# Replacement trials on an antibody Fv against a cold-shock domain

The target is a bacterial CSD (cold-shock domain) domain-containing protein, with this sequence: MASGTIKTKTEKGFGFITVPGSADVFFHNSACNGQYDNMNVGDTVTFDIVKGDKGPKAENVVAG

The starting antibody Fv, with each chain numbered sequentially from its first residue, is: VH: EVQLQQSGPELVKPGASVKMSCKASGYTFTYYYMHWVKQKPGQGLEWIGFIDPENGYTKYNEKFKGKATLTSDKSSSTAYMELSSLTSKDSAVYYCAREDVREIKVDYWGQGTTLTVSS VL: DVLMTQTPLSLPVSLGDQASISCRSSQSLVNGNGENLLEWYLQKPGQSPKLLIYKASNRASGVPDRFSGSGSGTDFTLKISRVEAEDLGVYYCFQTARAQLTFGGGTKLEIK

Predicted complex (target, then binder):
């Protein structure tokens, strides 16, 4: 369980989360349990970090 | 080695549909978006839409909604585009191109599929 | 829709010349972290497009350093410091910042 701030949301359905002291973490709309369109840049989110071939990504992304 | 191998040329009659394919190899198919692009002879490039093979998420150019349908098959690492209600305006070369969403770049293109719609 | 305007439409050059191609967008292409989602492609005759530049200024793998991209917001430039025969073809800009992804109309780089 990690926490960060939504830094970007692209119009292609993915974005990046800023985590203090760490590299940005990729997230996709499919990891947001249907809430991607209701999230905004600057929102605090909690998530699980999962290793992928292209680096870490977020799963189970929840606002608050 | 990354390859996007597209299906062969198509000659079809007006009013028909066609489904063309783009088979990916040399990378993990579901980690990359697949875009489709139209190019009429001697003309520029026109974006059709993309699909995320991981989950089926799609986005379309409004011009192609109702014309193009994008699908994919994870088990064969193949993306598909179906074009319906064909007219001569649909005669073009159609490309697939993958997008690395982490780097945000469209970096590899297929060789193109030529579609000719004639009566 | 974001209109992408490329100039010039045709750019005749001698080999060894510097070439400069402009791409202007009707809306800002800046996304989240200050990156401009603008790409440059070269399409040689009879070939598929090939990525040269992404995020306005990053060279793609294998692209010679005589290619450079610059600009931000709505005004972007591709420069070729010393044109070689392999550089001839049509150059396109492409924006992915806005949902209706759009290409520029193309610039043909050709020998005088």
């Amino acid at each position: 369980m990690a926490s960060g701030t939504i830094k970007t949301k692209t119009e292609k359905g993915f974005g990046f989360i800023t985590v203090p002291g760490s590299a940005d973490v990729f997230f996709h709309n499919s990891a947001c349990n249907g809430q991607y369109d209701n999230m905004n840049v600057g929102d605090t989110v909690t998530f699980d970090i999962v290793k992928g071939d292209k680096g870490p990504k977020a799963e189970n992304v929840v606002a608050g | 080695e990354v390859q996007l191998q597209q299906s062969g040329p198509e000659l079809v009659k007006p009013g028909a549909s066609v489904k063309m394919s783009c088979k990916a190899s040399g990378y993990t198919f579901t980690y990359y978006y697949m875009h489709w692009v139209k190019q009429k002879p001697g003309q520029g490039l026109e974006w059709i839409g993309f699909i995320d093979p991981e989950n089926g998420y799609t986005k379309y150019n409004e011009k192609f909604k109702g014309k193009a349908t994008l699908t994919s098959d994870k088990s064969s690492s193949t993306a598909y585009m179906e074009l319906s209600s064909l007219t001569s305006k649909d005669s073009a070369v159609y490309y697939c191109a993958r997008e690395d969403v982490r780097e945000i770049k469209v970096d590899y293109w297929g060789q193109g599929t030529t579609l000719t719609v004639s009566s | 829709d974001v209109l992408m305007t490329q100039t010039p439409l045709s750019l005749p050059v001698s080999l060894g010349d510097q070439a400069s191609i402009s791409c202007r967008s009707s809306q800002s292409l800046v996304n989240g972290n200050g990156e401009n989602l603008l790409e440059w492609y070269l399409q040689k005759p009879g070939q598929s497009p090939k990525l040269l530049i992404y995020k306005a200024s990053n060279r793609a793998s294998g692209v010679p350093d005589r290619f450079s991209g610059s600009g931000s917001g709505t005004d972007f430039t591709l420069k070729i410091s010393r044109v070689e025969a392999e550089d001839l073809g049509v150059y396109y800009c492409f924006q992915t910042a806005r949902a209706q992804l759009t290409f520029g109309g193309g610039t043909k780089l050709e020998i005088k």

No laboratory measurements were used: the structures and the binding effects described here are all computational predictions.

**Trial 1.** The first trial made VH p.Asp100Pro/VL p.Thr96Ala in the starting design, which was the best design so far. VH Asp100, in CDR-H3, formed a salt bridge with target Lys54. VL Thr96, in CDR-L3, hydrogen-bonded to target Lys12 and packed against it. With both replacements in place, predicted affinity fell sharply, and the starting design was kept. The model gave no dependable position for either new side chain. Proline carries no charge to pair with Lys54, and alanine cannot hydrogen-bond through its side chain, so lost polar contacts are a plausible reason, though the pair cannot show which loss mattered more.

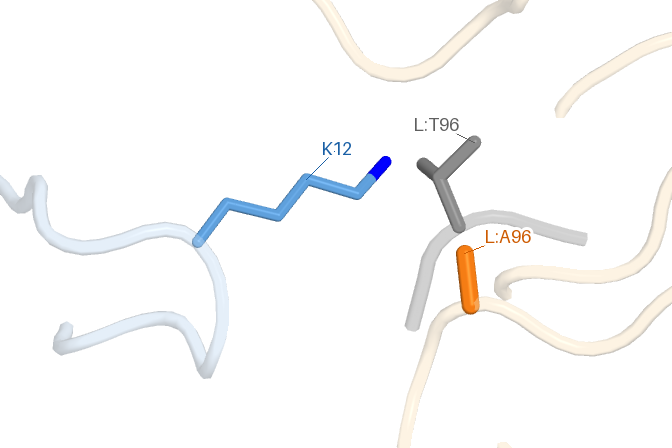
VL p.Thr96Ala near target Lys12, with the old side chain in gray, the new one in orange and the target's residues in blue. Only one of the repeated predictions is pictured each time, with dashes for its possible hydrogen bonds; the discussion ignores those that don't recur across predictions.

**Trial 2.** This trial combined VH p.Val101Met/VL p.Asn33Asp. VH Val101, in CDR-H3, packed against target Phe14 and Phe26. VL Asn33, in CDR-L1, lay against target Lys7 and Thr8. Predicted affinity rose, and both replacements were carried forward. Met101 kept the two phenylalanine contacts, while Asp33 kept its neighbors and added a salt bridge with Lys7. Elsewhere, VH Asn55 lost a hydrogen bond to target His28. The new charge pair probably helped, and methionine's longer nonpolar chain may have too, but the two effects were not separated.

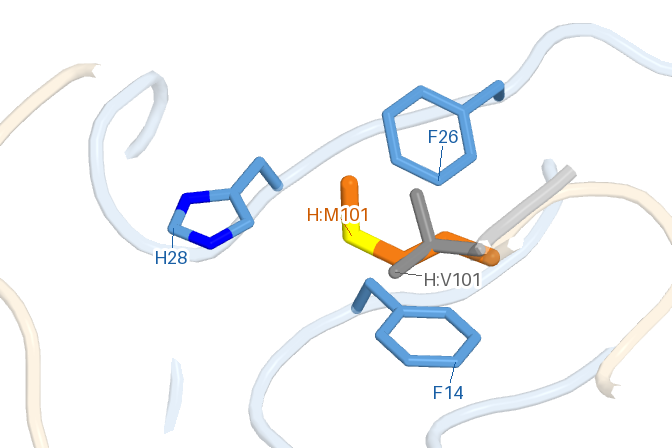
VH p.Val101Met beside target Phe14, Phe26 and His28.

**Trial 3.** Next came VH p.Tyr33Trp/VH p.Ile104Phe. Tyr33, in CDR-H1, was a busy residue: it packed against target Lys12, Phe14 and His28, and its side chain hydrogen-bonded to His28 and to the backbone of Lys12. Ile104, in CDR-H3, packed against Phe14. Predicted affinity fell sharply, so neither replacement was kept. Neither new side chain could be placed reliably. Tryptophan is larger than tyrosine and lacks its hydroxyl group, which may explain part of the fall; the share due to Phe104 is unknown.

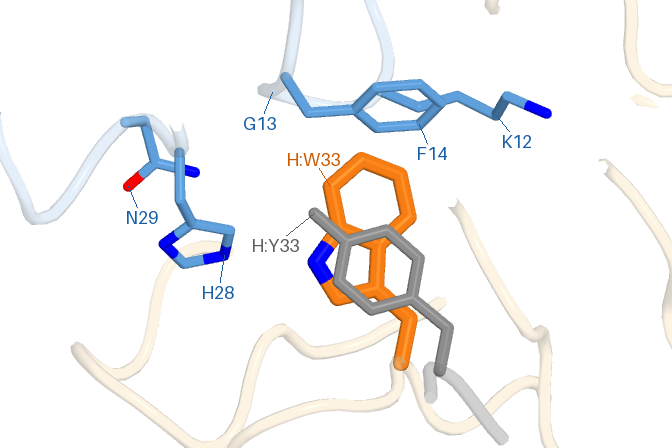
VH p.Tyr33Trp among target Lys12, Gly13, Phe14, His28 and Asn29.

**Trial 4.** The replacements were VH p.Met101Leu/VH p.Arg102Val. Met101 packed against target Phe14 and Phe26. Arg102, its neighbor in CDR-H3, packed against Phe26, Lys54 and Gly55, and its side chain hydrogen-bonded to the backbone of Gly55 and Pro56. Predicted affinity was essentially unchanged, and the best design so far stayed as it was. Leu101 held both phenylalanines, which fits a preference for flexible nonpolar side chains there. Val102 touched only Lys54, while VH Asp100 gained packing against that same lysine. Arginine's hydrogen bonds therefore either counted for little or were offset by other changes.

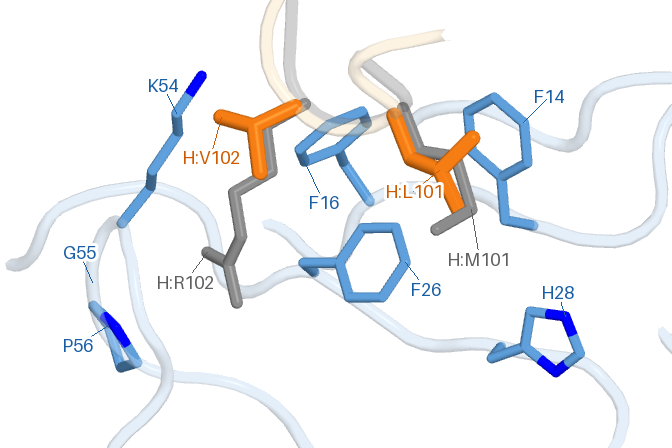
VH p.Met101Leu and VH p.Arg102Val near target Phe14, Phe16, Phe26, Lys54, Gly55 and Pro56.

**Trial 5.** Here the pair was VH p.Met101Tyr/VL p.Ala99Arg. Met101 again started from its contacts with target Phe14 and Phe26. VL Ala99, in CDR-L3, hydrogen-bonded to target Glu11 through its own backbone. Predicted affinity fell sharply, and neither replacement was carried forward. The model could not settle either new side chain. Both were much bulkier than the residues they replaced, so crowding is a reasonable inference, but the trial does not say at which position.

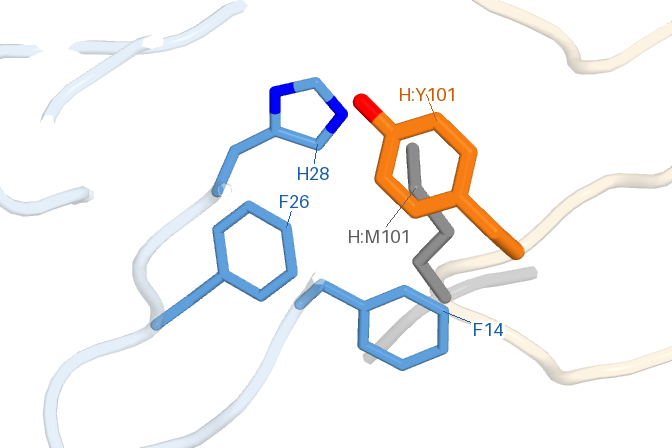
VH p.Met101Tyr beside target Phe14, Phe26 and His28.

**Trial 6.** VH p.Met101Ile was tried alone, at the position where methionine packed against target Phe14 and Phe26. Predicted affinity fell sharply, and Met101 was retained. Surprisingly, Ile101 still packed against both phenylalanines. The differences lay elsewhere: VH Tyr57 lost its packing against target Asn29, and VL Arg98 lost its salt bridge with target Glu11. The missing charge pair may have contributed, but the contacts do not fully explain so large a fall from so modest a change.

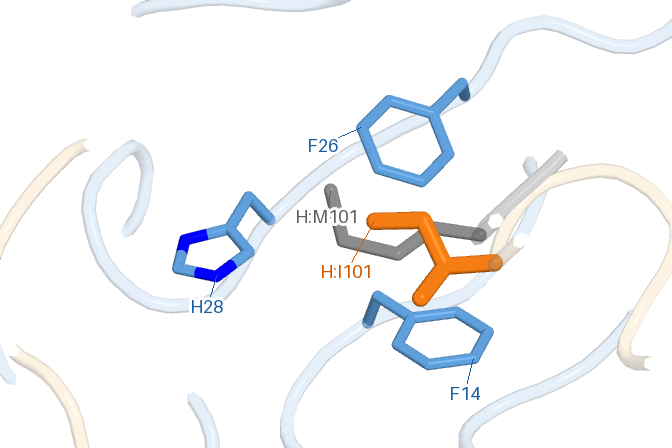
VH p.Met101Ile beside target Phe14, Phe26 and His28.

**Trial 7.** VH p.Tyr33Phe removed a single hydroxyl group from the residue that packed against target Lys12, Phe14 and His28 and hydrogen-bonded to His28 and the Lys12 backbone. Predicted affinity fell sharply, and Tyr33 stayed. Phe33 kept all three packing contacts but lost both hydrogen bonds. New hydrogen bonds appeared from VH Thr28 to Asp53, VH Tyr32 to Lys54 and VL Asp33 to Thr8, while VH Tyr57 lost its packing against Gly13 and Asn29. The likely reason is that this site needs tyrosine's polar group as well as its ring.

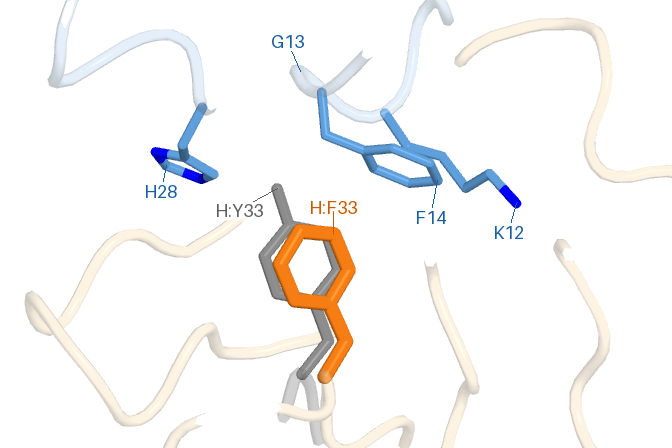
VH p.Tyr33Phe among target Lys12, Gly13, Phe14 and His28.

**Trial 8.** The pair was VH p.Tyr31Arg/VH p.Phe50Asn. Tyr31, in CDR-H1, packed against target Asp53, and Phe50, in CDR-H2, packed against target Lys12. Predicted affinity fell sharply, and neither replacement was kept. Neither new residue had a dependable position. Arginine's charge should in principle suit Asp53, whereas asparagine gives up the broad nonpolar ring that covered Lys12. That second change may be the costly one, but this trial cannot prove it.

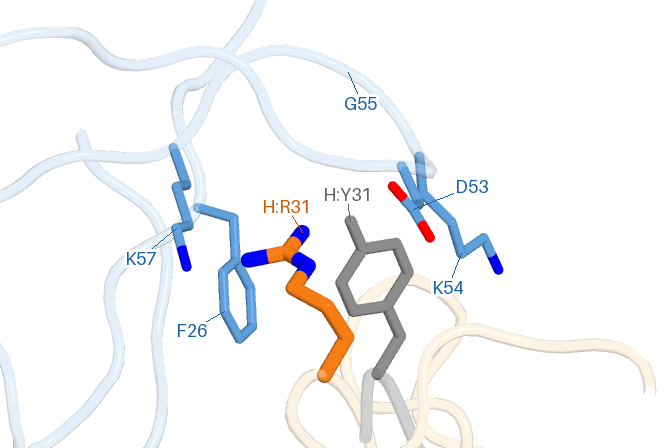
VH p.Tyr31Arg near target Phe26, Asp53, Lys54, Gly55 and Lys57.

**Trial 9.** VH p.Arg102Lys/VL p.Asn31Arg came next. Arg102 packed against target Phe26, Lys54 and Gly55 and hydrogen-bonded to the backbone of Gly55 and Pro56; VL Asn31, in CDR-L1, only grazed target Thr8. Predicted affinity fell sharply, and the best design so far was left unchanged. Lys102 kept its packing against Phe26 and Lys54 and one hydrogen bond, to the Gly55 backbone. VL Arg31 even formed a salt bridge with Glu11, while VH Tyr57 lost contact with Asn29. These contacts do not account for the size of the fall.

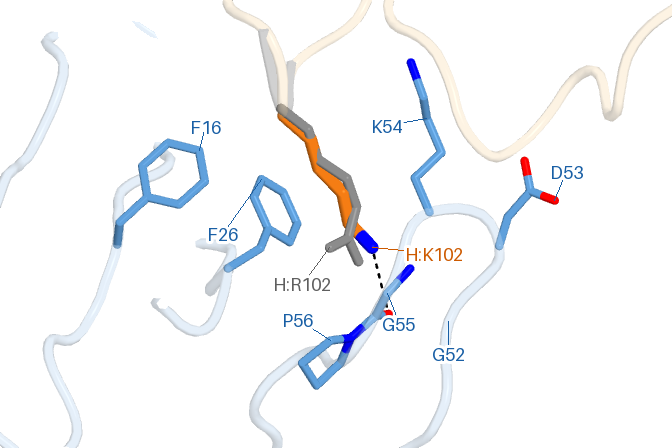
VH p.Arg102Lys near target Phe16, Phe26, Gly52, Asp53, Lys54, Gly55 and Pro56.

**Trial 10.** VH p.Phe50Val tested the CDR-H2 residue whose ring packed against target Lys12. Predicted affinity fell, though less severely than in several earlier trials, and Phe50 was retained. Val50 made no lasting contact with the target, although VH Asn55 regained a hydrogen bond to His28. Valine is nonpolar like phenylalanine but much smaller, so it was probably too short to cover the lysine.

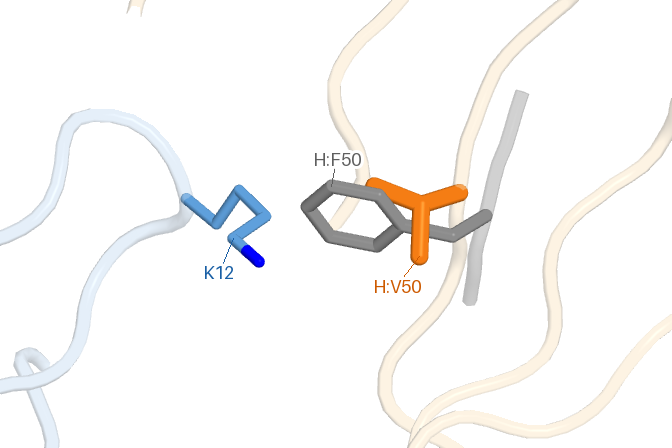
VH p.Phe50Val near target Lys12.

**Trial 11.** This trial joined VH p.Arg102Trp/VL p.Leu29Val. Arg102 had the packing and backbone hydrogen bonds already described around target Phe26, Lys54, Gly55 and Pro56. VL Leu29, in CDR-L1, had no lasting target contact. Predicted affinity rose, and both replacements were carried forward. Trp102 gave up the hydrogen bonds but packed against Phe16, Phe26, Gly52, Asp53 and Lys54, and VH Tyr32 gained a hydrogen bond to Asp53. Val29 still touched nothing on the target. The broad aromatic surface of Trp102 is the likelier source of the gain, though the pair was not split.

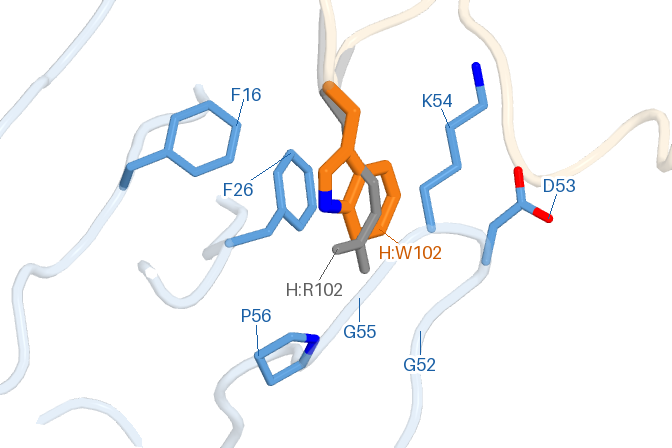
VH p.Arg102Trp near target Phe16, Phe26, Gly52, Asp53, Lys54, Gly55 and Pro56.

**Trial 12.** VH p.Phe50Asp returned to the ring lying against target Lys12, this time substituting a small, negatively charged side chain. Predicted affinity fell sharply, and Phe50 was kept. Asp50 had no dependable position in the model. Opposite charge might seem attractive beside a lysine, but it apparently did not make up for the lost nonpolar surface.

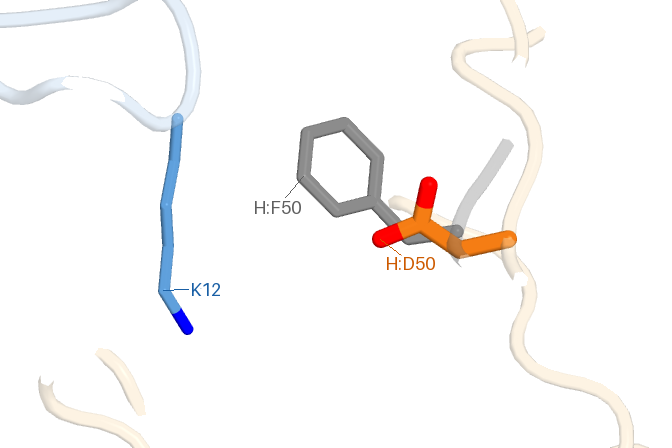
VH p.Phe50Asp near target Lys12.

**Trial 13.** VH p.Asp52Tyr changed a CDR-H2 residue that hydrogen-bonded to target His28. Predicted affinity rose, and Tyr52 was carried forward. It packed against His28 in place of the hydrogen bond. VH Tyr57 gained a hydrogen bond to Asn29 but lost packing against Gly13; VH Lys59 lost its hydrogen bond to the Glu11 backbone, and VH Trp102 lost contact with target Gly52. Since this replacement stood alone, the gain belongs to it, probably because an aromatic ring offers His28 more surface than aspartate does.

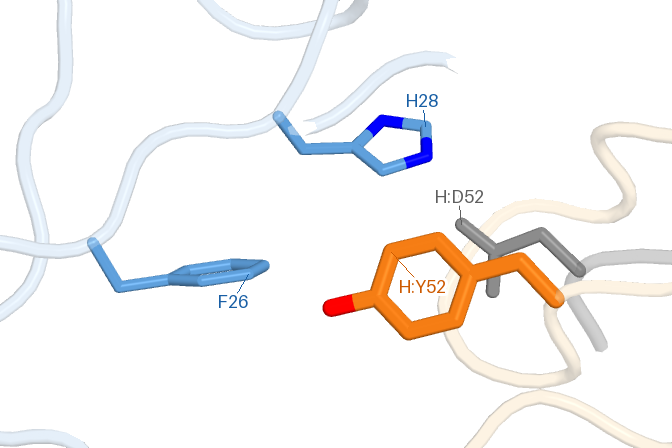
VH p.Asp52Tyr near target Phe26 and His28.

**Trial 14.** VL p.Asn31Glu altered the CDR-L1 residue that only grazed target Thr8. Predicted affinity was essentially unchanged, and Asn31 was retained. Glu31 brushed Lys9 and Thr10 instead, and VL Asp33 lost a hydrogen bond to Thr8. A negative charge near a lysine could help, but contact this marginal probably offers little.

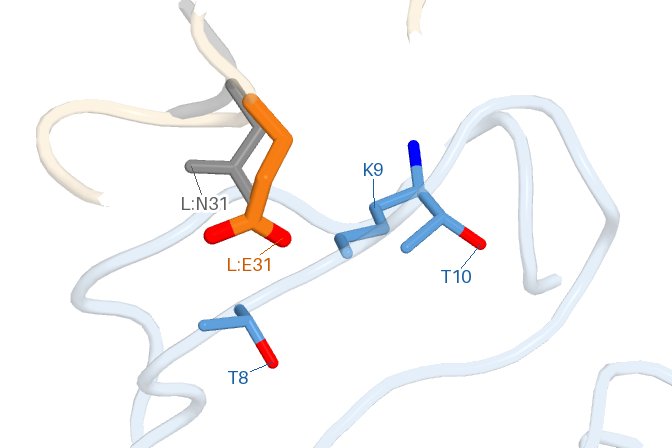
VL p.Asn31Glu near target Thr8, Lys9 and Thr10.

**Trial 15.** The replacements were VH p.Tyr31Ser/VL p.Val30Gln. Tyr31 packed against target Asp53, while VL Val30, in CDR-L1, had no lasting target contact. Predicted affinity rose, and both replacements were adopted. Ser31 still packed against Asp53, and VH Thr28 now packed against and hydrogen-bonded to the same residue. VH Tyr32 exchanged its hydrogen bond to Asp53 for packing against Lys54, and VH Tyr57 lost its hydrogen bond to Asn29. Gln30 made no target contact. The smaller serine may have left room for Thr28, but the replacements were not tested apart.

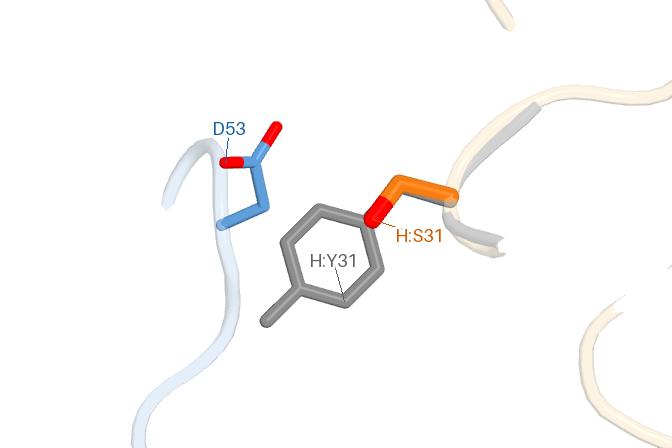
VH p.Tyr31Ser near target Asp53.

The overall best design is the one reached in Trial 15, with predicted affinity far above the start. It carries VH p.Tyr31Ser/p.Asp52Tyr/p.Val101Met/p.Arg102Trp and VL p.Leu29Val/p.Val30Gln/p.Asn33Asp: VH: EVQLQQSGPELVKPGASVKMSCKASGYTFTSYYMHWVKQKPGQGLEWIGFIYPENGYTKYNEKFKGKATLTSDKSSSTAYMELSSLTSKDSAVYYCAREDMWEIKVDYWGQGTTLTVSS VL: DVLMTQTPLSLPVSLGDQASISCRSSQSVQNGDGENLLEWYLQKPGQSPKLLIYKASNRASGVPDRFSGSGSGTDFTLKISRVEAEDLGVYYCFQTARAQLTFGGGTKLEIK

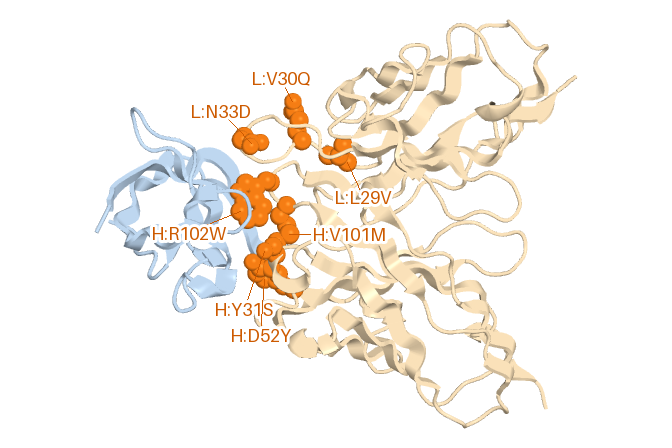
The whole final complex, with the target in pale blue, the binder in pale orange and the side chains that differ from the start as orange spheres.

## What this target wants from a binder

The predictions favor a binder that sets aromatic and flexible nonpolar side chains against the target's Phe14, Phe16, Phe26 and His28, and surrounds them with well-matched polar contacts.

VH Tyr33 is the clearest requirement: it needs both ring and hydroxyl, since phenylalanine alone was costly. VH Phe50 should stay large and nonpolar over Lys12; valine and aspartate each lowered predicted affinity when tested alone. At VH 52, an aromatic ring against His28 was favored over aspartate.

In CDR-H3, methionine at VH 101 suits Phe14 and Phe26. Isoleucine should be avoided, and leucine looked tolerable, though only alongside another change. Tryptophan at VH 102 appears to suit Phe16, Phe26 and Lys54, with the doubt that it arrived with a second replacement.

Around this core, charge should complement the target. VH Glu99 pairs with Lys12, VH Asp100 with Lys54 and VL Arg98 with Glu11; none of these was tested alone, so keeping them is a cautious choice. An acid at VL 33 near Lys7 and Thr8 looks useful, as does a small residue at VH 31 beside Asp53, but both came in pairs. Finally, a retained contact or an added salt bridge is no guarantee: some variants had these and still fell sharply in predicted affinity.